# Side-chain chemistry of a nanobody interface with a LytR/AlgR family regulator

The site on this LytR/AlgR family transcriptional regulator from Eubacteriales mixes exposed aspartates, lysines and backbone groups with nonpolar surfaces. A binder must cover the nonpolar parts while leaving the polar ones with partners or access to water. The structures described here are models, and every effect on binding is computed rather than measured.

Target sequence: MKLICREGDVNLTKDNFVYAESELHYVSIWVLENDALQKYSLRITLDGLEKQITVSDIWRIHKSFLVNATYVKAIRRYGVNLTTGNILSVSRAKYNAIQQKYTEYNRKICK

Starting nanobody: QVQLQESGGGLVQPGGSLRLSCAASGTLSSIKKLGWYRQAPGKERELVASIIGRKYPNYAESVEGRFTISRDNVKNTLYLQMNSLKPEDTAMYYCRDDDGGSWGQGTQVTVSS

Numbering runs sequentially along each chain and follows no antibody scheme. Mutations are always in the binder, and each variant is built on and compared with the parent sequence, the best design up to that point.

## CDR1 and CDR2 at the target's T70 and D15

Relative to the parent sequence, K to I at position 33, G to F at 53 and N to T at 58 make a far poorer predicted binder. In the parent, binder K33 hydrogen-bonds to target T70, including its backbone, G53 grazes target D35, and N58 rests against target K73 and T83. Isoleucine cannot replace those side-chain bonds, but the variant has no reliable modelled pose, and the cause cannot be assigned.

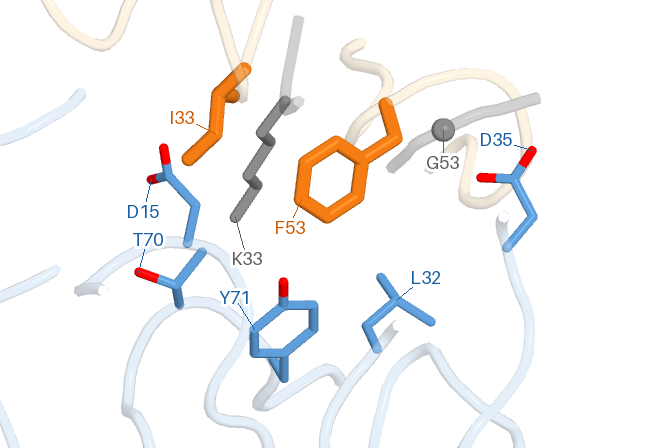
G to F at 53 and K to I at 33 near target D15, L32, D35, T70 and Y71, with old side chains gray, new ones orange and target residues blue. Only one of the repeated predictions is pictured each time, with dashes for its possible hydrogen bonds; a bond that most other predictions lack is treated as absent in the text.

Carrying K to D at position 33 and G to R at 53, the binder is predicted to be much weaker. Again the model settles on no trustworthy arrangement. Aspartate cannot donate lysine's hydrogen bonds to target T70, and arginine adds bulk where there was none; either could be responsible.

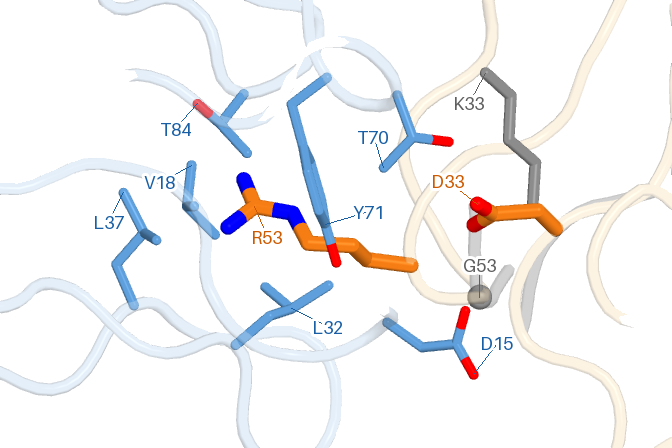
G to R at 53 and K to D at 33, laid onto the earlier design's pose, near target D15, L32, T70 and Y71.

The binder with K to H at position 32 is a stronger predicted candidate than its parent. The CDR1 lysine merely lies against target D15 and N16, whereas histidine touches D15 and hydrogen-bonds to its backbone and to target Y71. These bonds, from a ring that can both donate and accept, probably outweigh the loss of binder D99's backbone bond to target K14. H32 is carried forward.

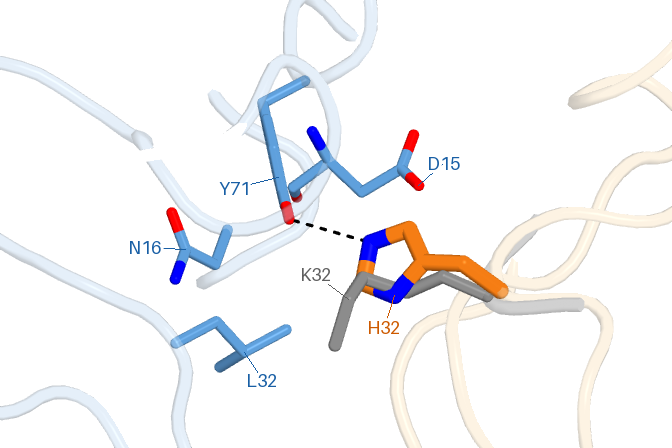
K to H at 32, with target D15, N16, L32 and Y71.

## CDR2 along the target's L32, D35 and T83

Against the target, the variant with N to E at position 58 and R to Y at 96 is predicted to perform far worse. It alters separate regions: binder N58 beside target K73 and T83, and R96, in CDR3, against target I109. Glutamate might seem a natural partner for K73, but no dependable pose emerges to show any pairing.

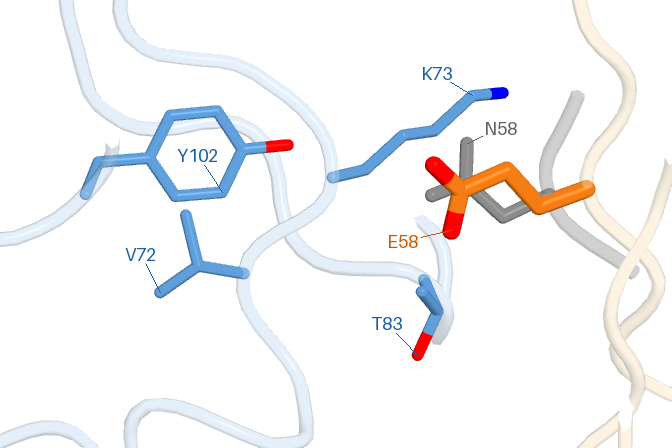
N to E at 58, with target V72, K73, T83 and Y102.

Relative to the parent sequence, I to L at position 52 and Y to N at 56 greatly weaken predicted binding. Binder I52 normally meets target Y71, while Y56 covers target L32, D35, T83 and T84 and hydrogen-bonds to the D35 backbone. The variant cannot be placed with confidence, possibly because asparagine covers too little, although the reshaped side chain at 52 may contribute.

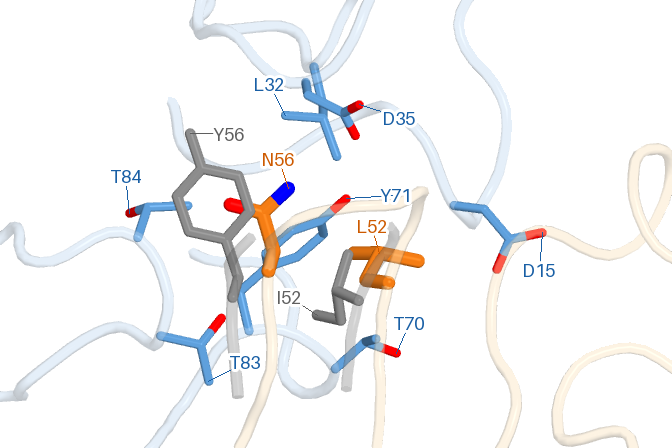
Y to N at 56 and I to L at 52, near target L32, D35, Y71, T83 and T84.

Carrying Y to F at position 56 alone, the binder is predicted to be little different from its parent. Phenylalanine loses the bond to target D35 and the contact with T83 but still covers L32, D35 and T84. The hydroxyl appears dispensable, though with no gain the parent is kept.

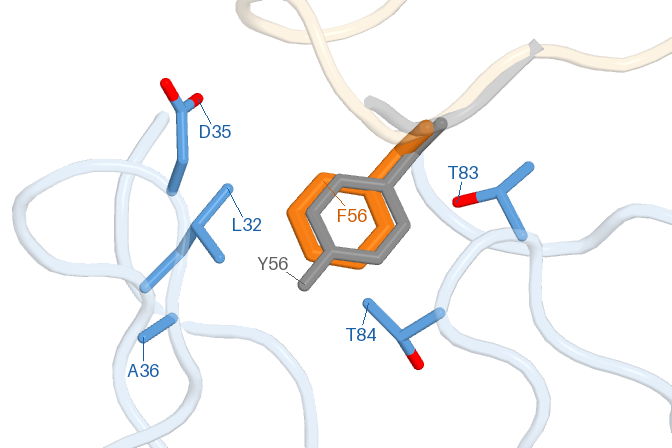
Y to F at 56, with target L32, D35, A36, T83 and T84.

The binder with R to M at position 54, N to H at 58 and R to F at 96 is a much weaker predicted candidate. M54 gains a backbone bond to target D35, which arginine only brushes in this parent, and F96 still meets target I109. However, H58 keeps target K73 without T83, and binder W103 loses its packing on target C110. These losses may matter, but no single mutation can be blamed.

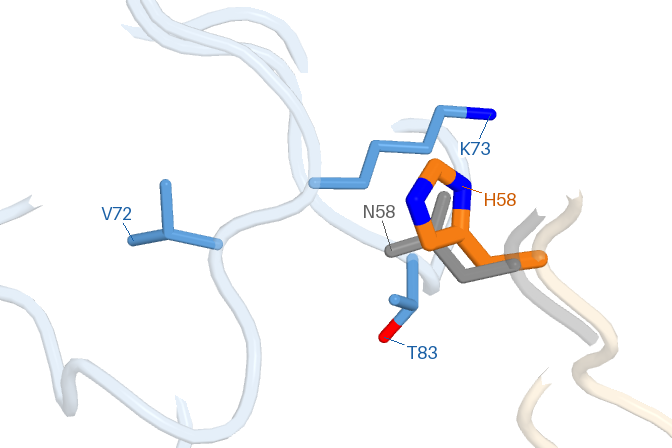
N to H at 58, with target V72, K73 and T83.

## The CDR1 margin and the CDR2 face

Against the target, the variant with S to A at position 29 is predicted to perform on par with its parent. Neither residue makes a lasting target contact, consistent with a hydroxyl that contributes little. Serine stays.

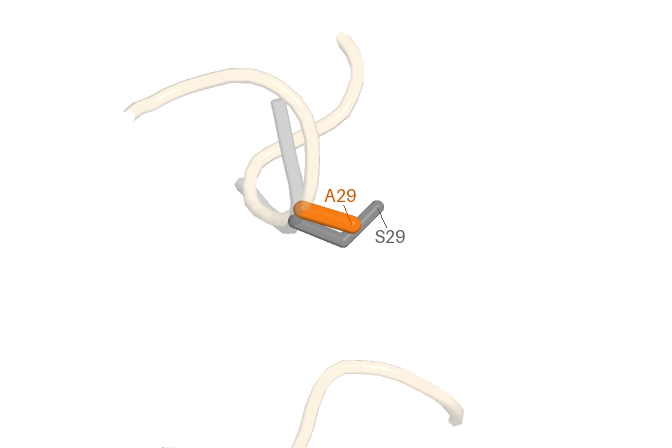
S to A at 29, with no target residue close enough to be drawn.

Relative to the parent sequence, R to T at position 54 gives an equivalent predicted binder. Threonine replaces arginine's glancing contact with hydrogen bonds to target D35 from both backbone and side chain. Such bonds may only repay the cost of displacing water, and the mutation is not kept.

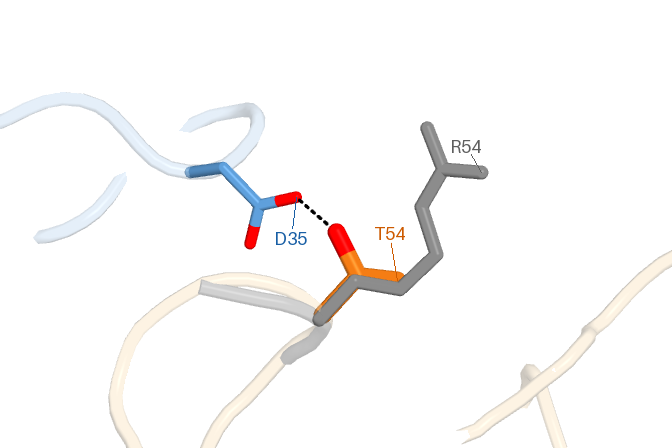
R to T at 54, with target D35.

Carrying Y to S at position 56, the binder is expected to be far weaker, and it has no credible pose. Serine offers a hydroxyl but cannot span target L32, D35, T83 and T84. Given that phenylalanine is tolerated, the ring is probably the essential part of tyrosine.

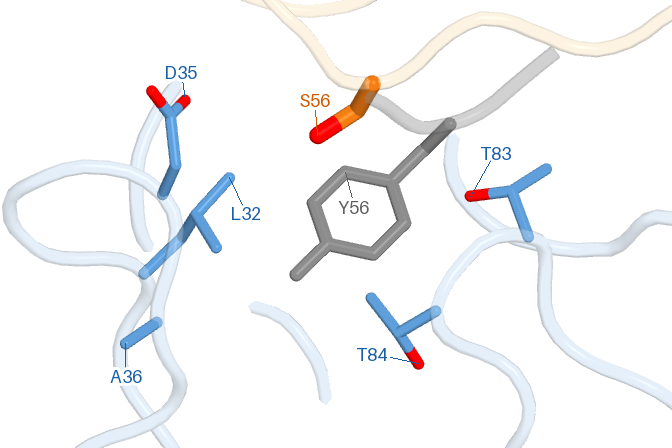
Y to S at 56, with target L32, D35, A36, T83 and T84.

The binder with N to D at position 58 is a weaker predicted candidate. Aspartate touches target K73 and T83 just as asparagine does, so the contacts do not explain the decline. No salt bridge to K73 appears, and partly burying an unpaired charge may be costly.

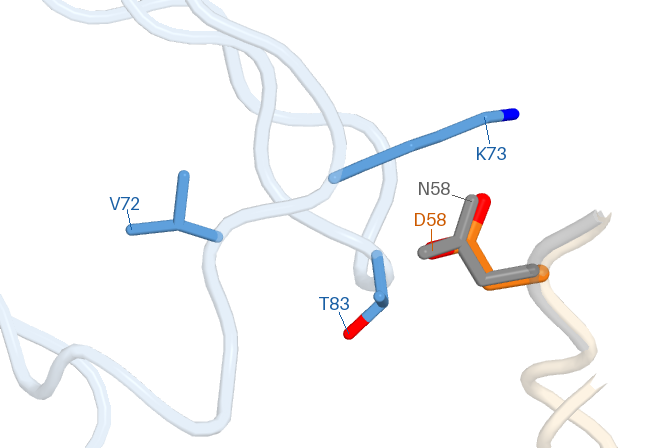
N to D at 58, with target V72, K73 and T83.

## CDR3 and CDR2 at the target's loops and terminal helix

Against the target, the variant with Y to F at position 56 and D to S at 99 is predicted to perform better. F56 covers target L32, D35, T83 and T84. Binder D99 sits near the like-charged target D15, whereas serine hydrogen-bonds to D15 and, through its backbone, to target K14. CDR1 also shifts: H32 gives up its contacts, and I31 settles against target D15, N16 and L32. Since F56 alone changes little, relief of repulsion at 99 is the likelier cause. Both mutations are carried forward.

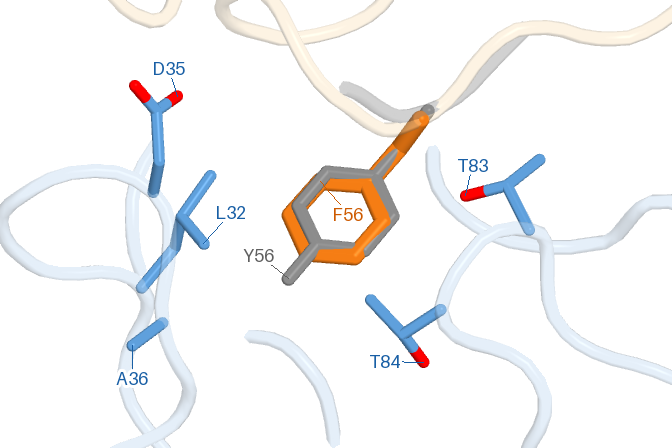
Y to F at 56, with target L32, D35, A36, T83 and T84.

Relative to the parent sequence, L to I at position 28, P to T at 57 and R to K at 96 make a better predicted binder. Position 28 remains out of steady contact, and T57 now skims target K73 and T83. Where arginine packs against target I109, lysine hydrogen-bonds to its backbone. Binder R45, K55 and W103 gain bonds to the backbones of target C110, D35 and K111, respectively. The binder may be better seated overall, although the credit cannot be divided. All three mutations enter the parent sequence.

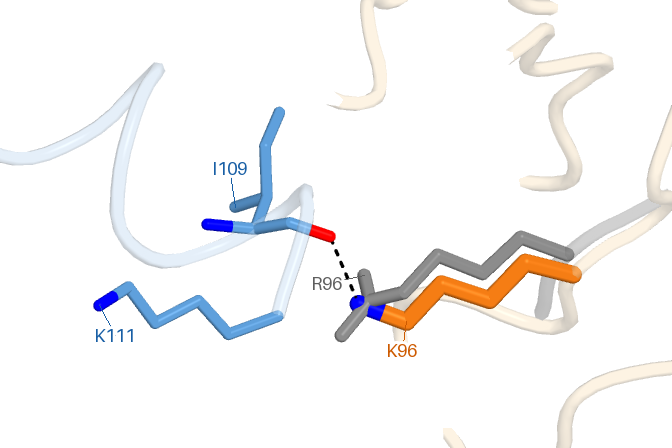
R to K at 96, with target I109 and K111.

Carrying K to N at position 33 and F to W at 56, the binder is predicted to be much weaker. Tryptophan keeps phenylalanine's contacts and adds a bond to the target D35 backbone, but N33 abandons target T70 for D15. Binder I52 also loses T70, and I31 loses target N16 and L32. Losing the lysine anchor is a plausible cause, though the larger ring could also displace the loops.

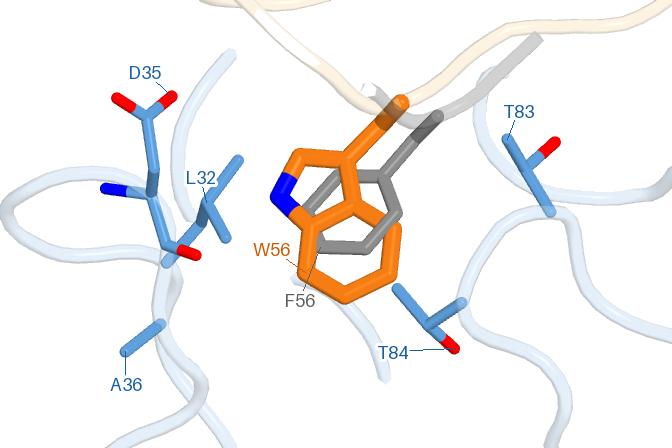
F to W at 56, with target L32, D35, A36, T83 and T84.

The binder with R to N at position 54 and T to E at 57 is comparable to its parent in predicted binding. N54 keeps a backbone bond to target D35 but lacks the salt bridge that arginine forms in this parent, and E57 makes no lasting contact. Binder I52 loses target T70, and K55 its bond to D35. These losses apparently cost little, and the parent stands.

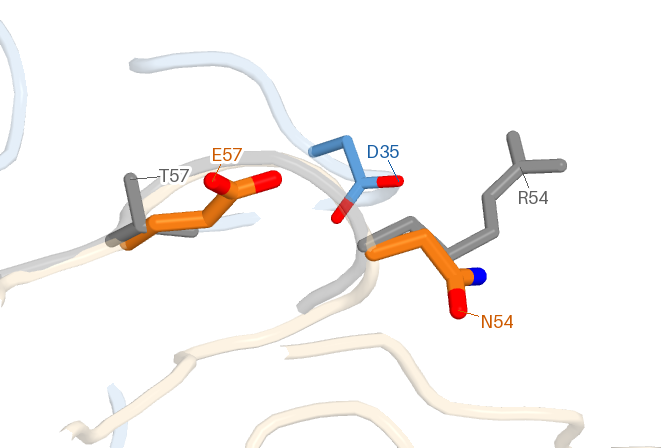
R to N at 54 and T to E at 57, with target D35.

Against the target, the variant with G to L at position 53 and S to D at 99 is predicted to perform worse. Leucine adds packing on target L32 and D35, but aspartate forfeits serine's bonds to target K14 and D15 and again brings negative charge near D15. CDR1 reverts, with H32 engaged and I31 withdrawn. Renewed repulsion fits the earlier result at 99, although leucine may share the blame.

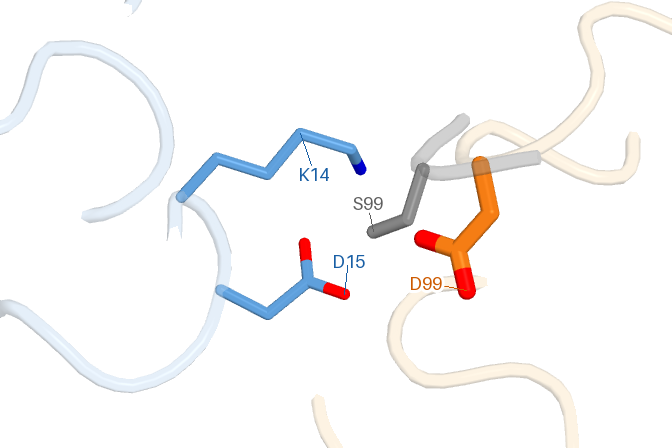
S to D at 99, with target K14 and D15.

## The assembled interface

The best design carries L to I at position 28, K to H at 32, Y to F at 56, P to T at 57, R to K at 96 and D to S at 99. Its modelled interface is confident, and it is predicted to bind far better than the starting nanobody.

Final nanobody: QVQLQESGGGLVQPGGSLRLSCAASGTISSIHKLGWYRQAPGKERELVASIIGRKFTNYAESVEGRFTISRDNVKNTLYLQMNSLKPEDTAMYYCKDDSGGSWGQGTQVTVSS

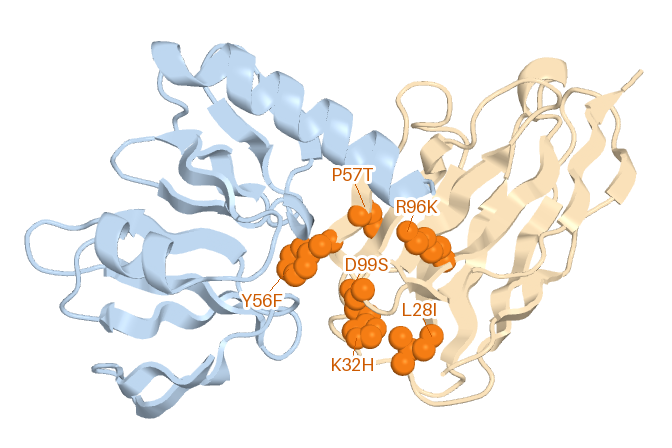
The final complex, with the target pale blue, the binder pale orange and side chains that differ from the start as orange spheres.

The predictions favor an aromatic ring at binder position 56, over target L32, D35, T83 and T84, and a small neutral hydrogen-bonding residue at 99, beside target K14 and D15. CDR1 meets the D15 region through H32 or, with S99 present, through I31. K33 and I52 hold target T70 and Y71, while K96 and framework Y37, R45 and W103 engage target I109 to K111, with the hydrogen bonds going to backbone. Positions 29 and 54 tolerate the small replacements tested.

The predictions disfavor a small side chain at 56 and aspartate at 58 or, probably, 99. Replacing K33, enlarging G53 and placing an aromatic residue at 96 also accompany weaker predicted binding, though each is tested only alongside other mutations.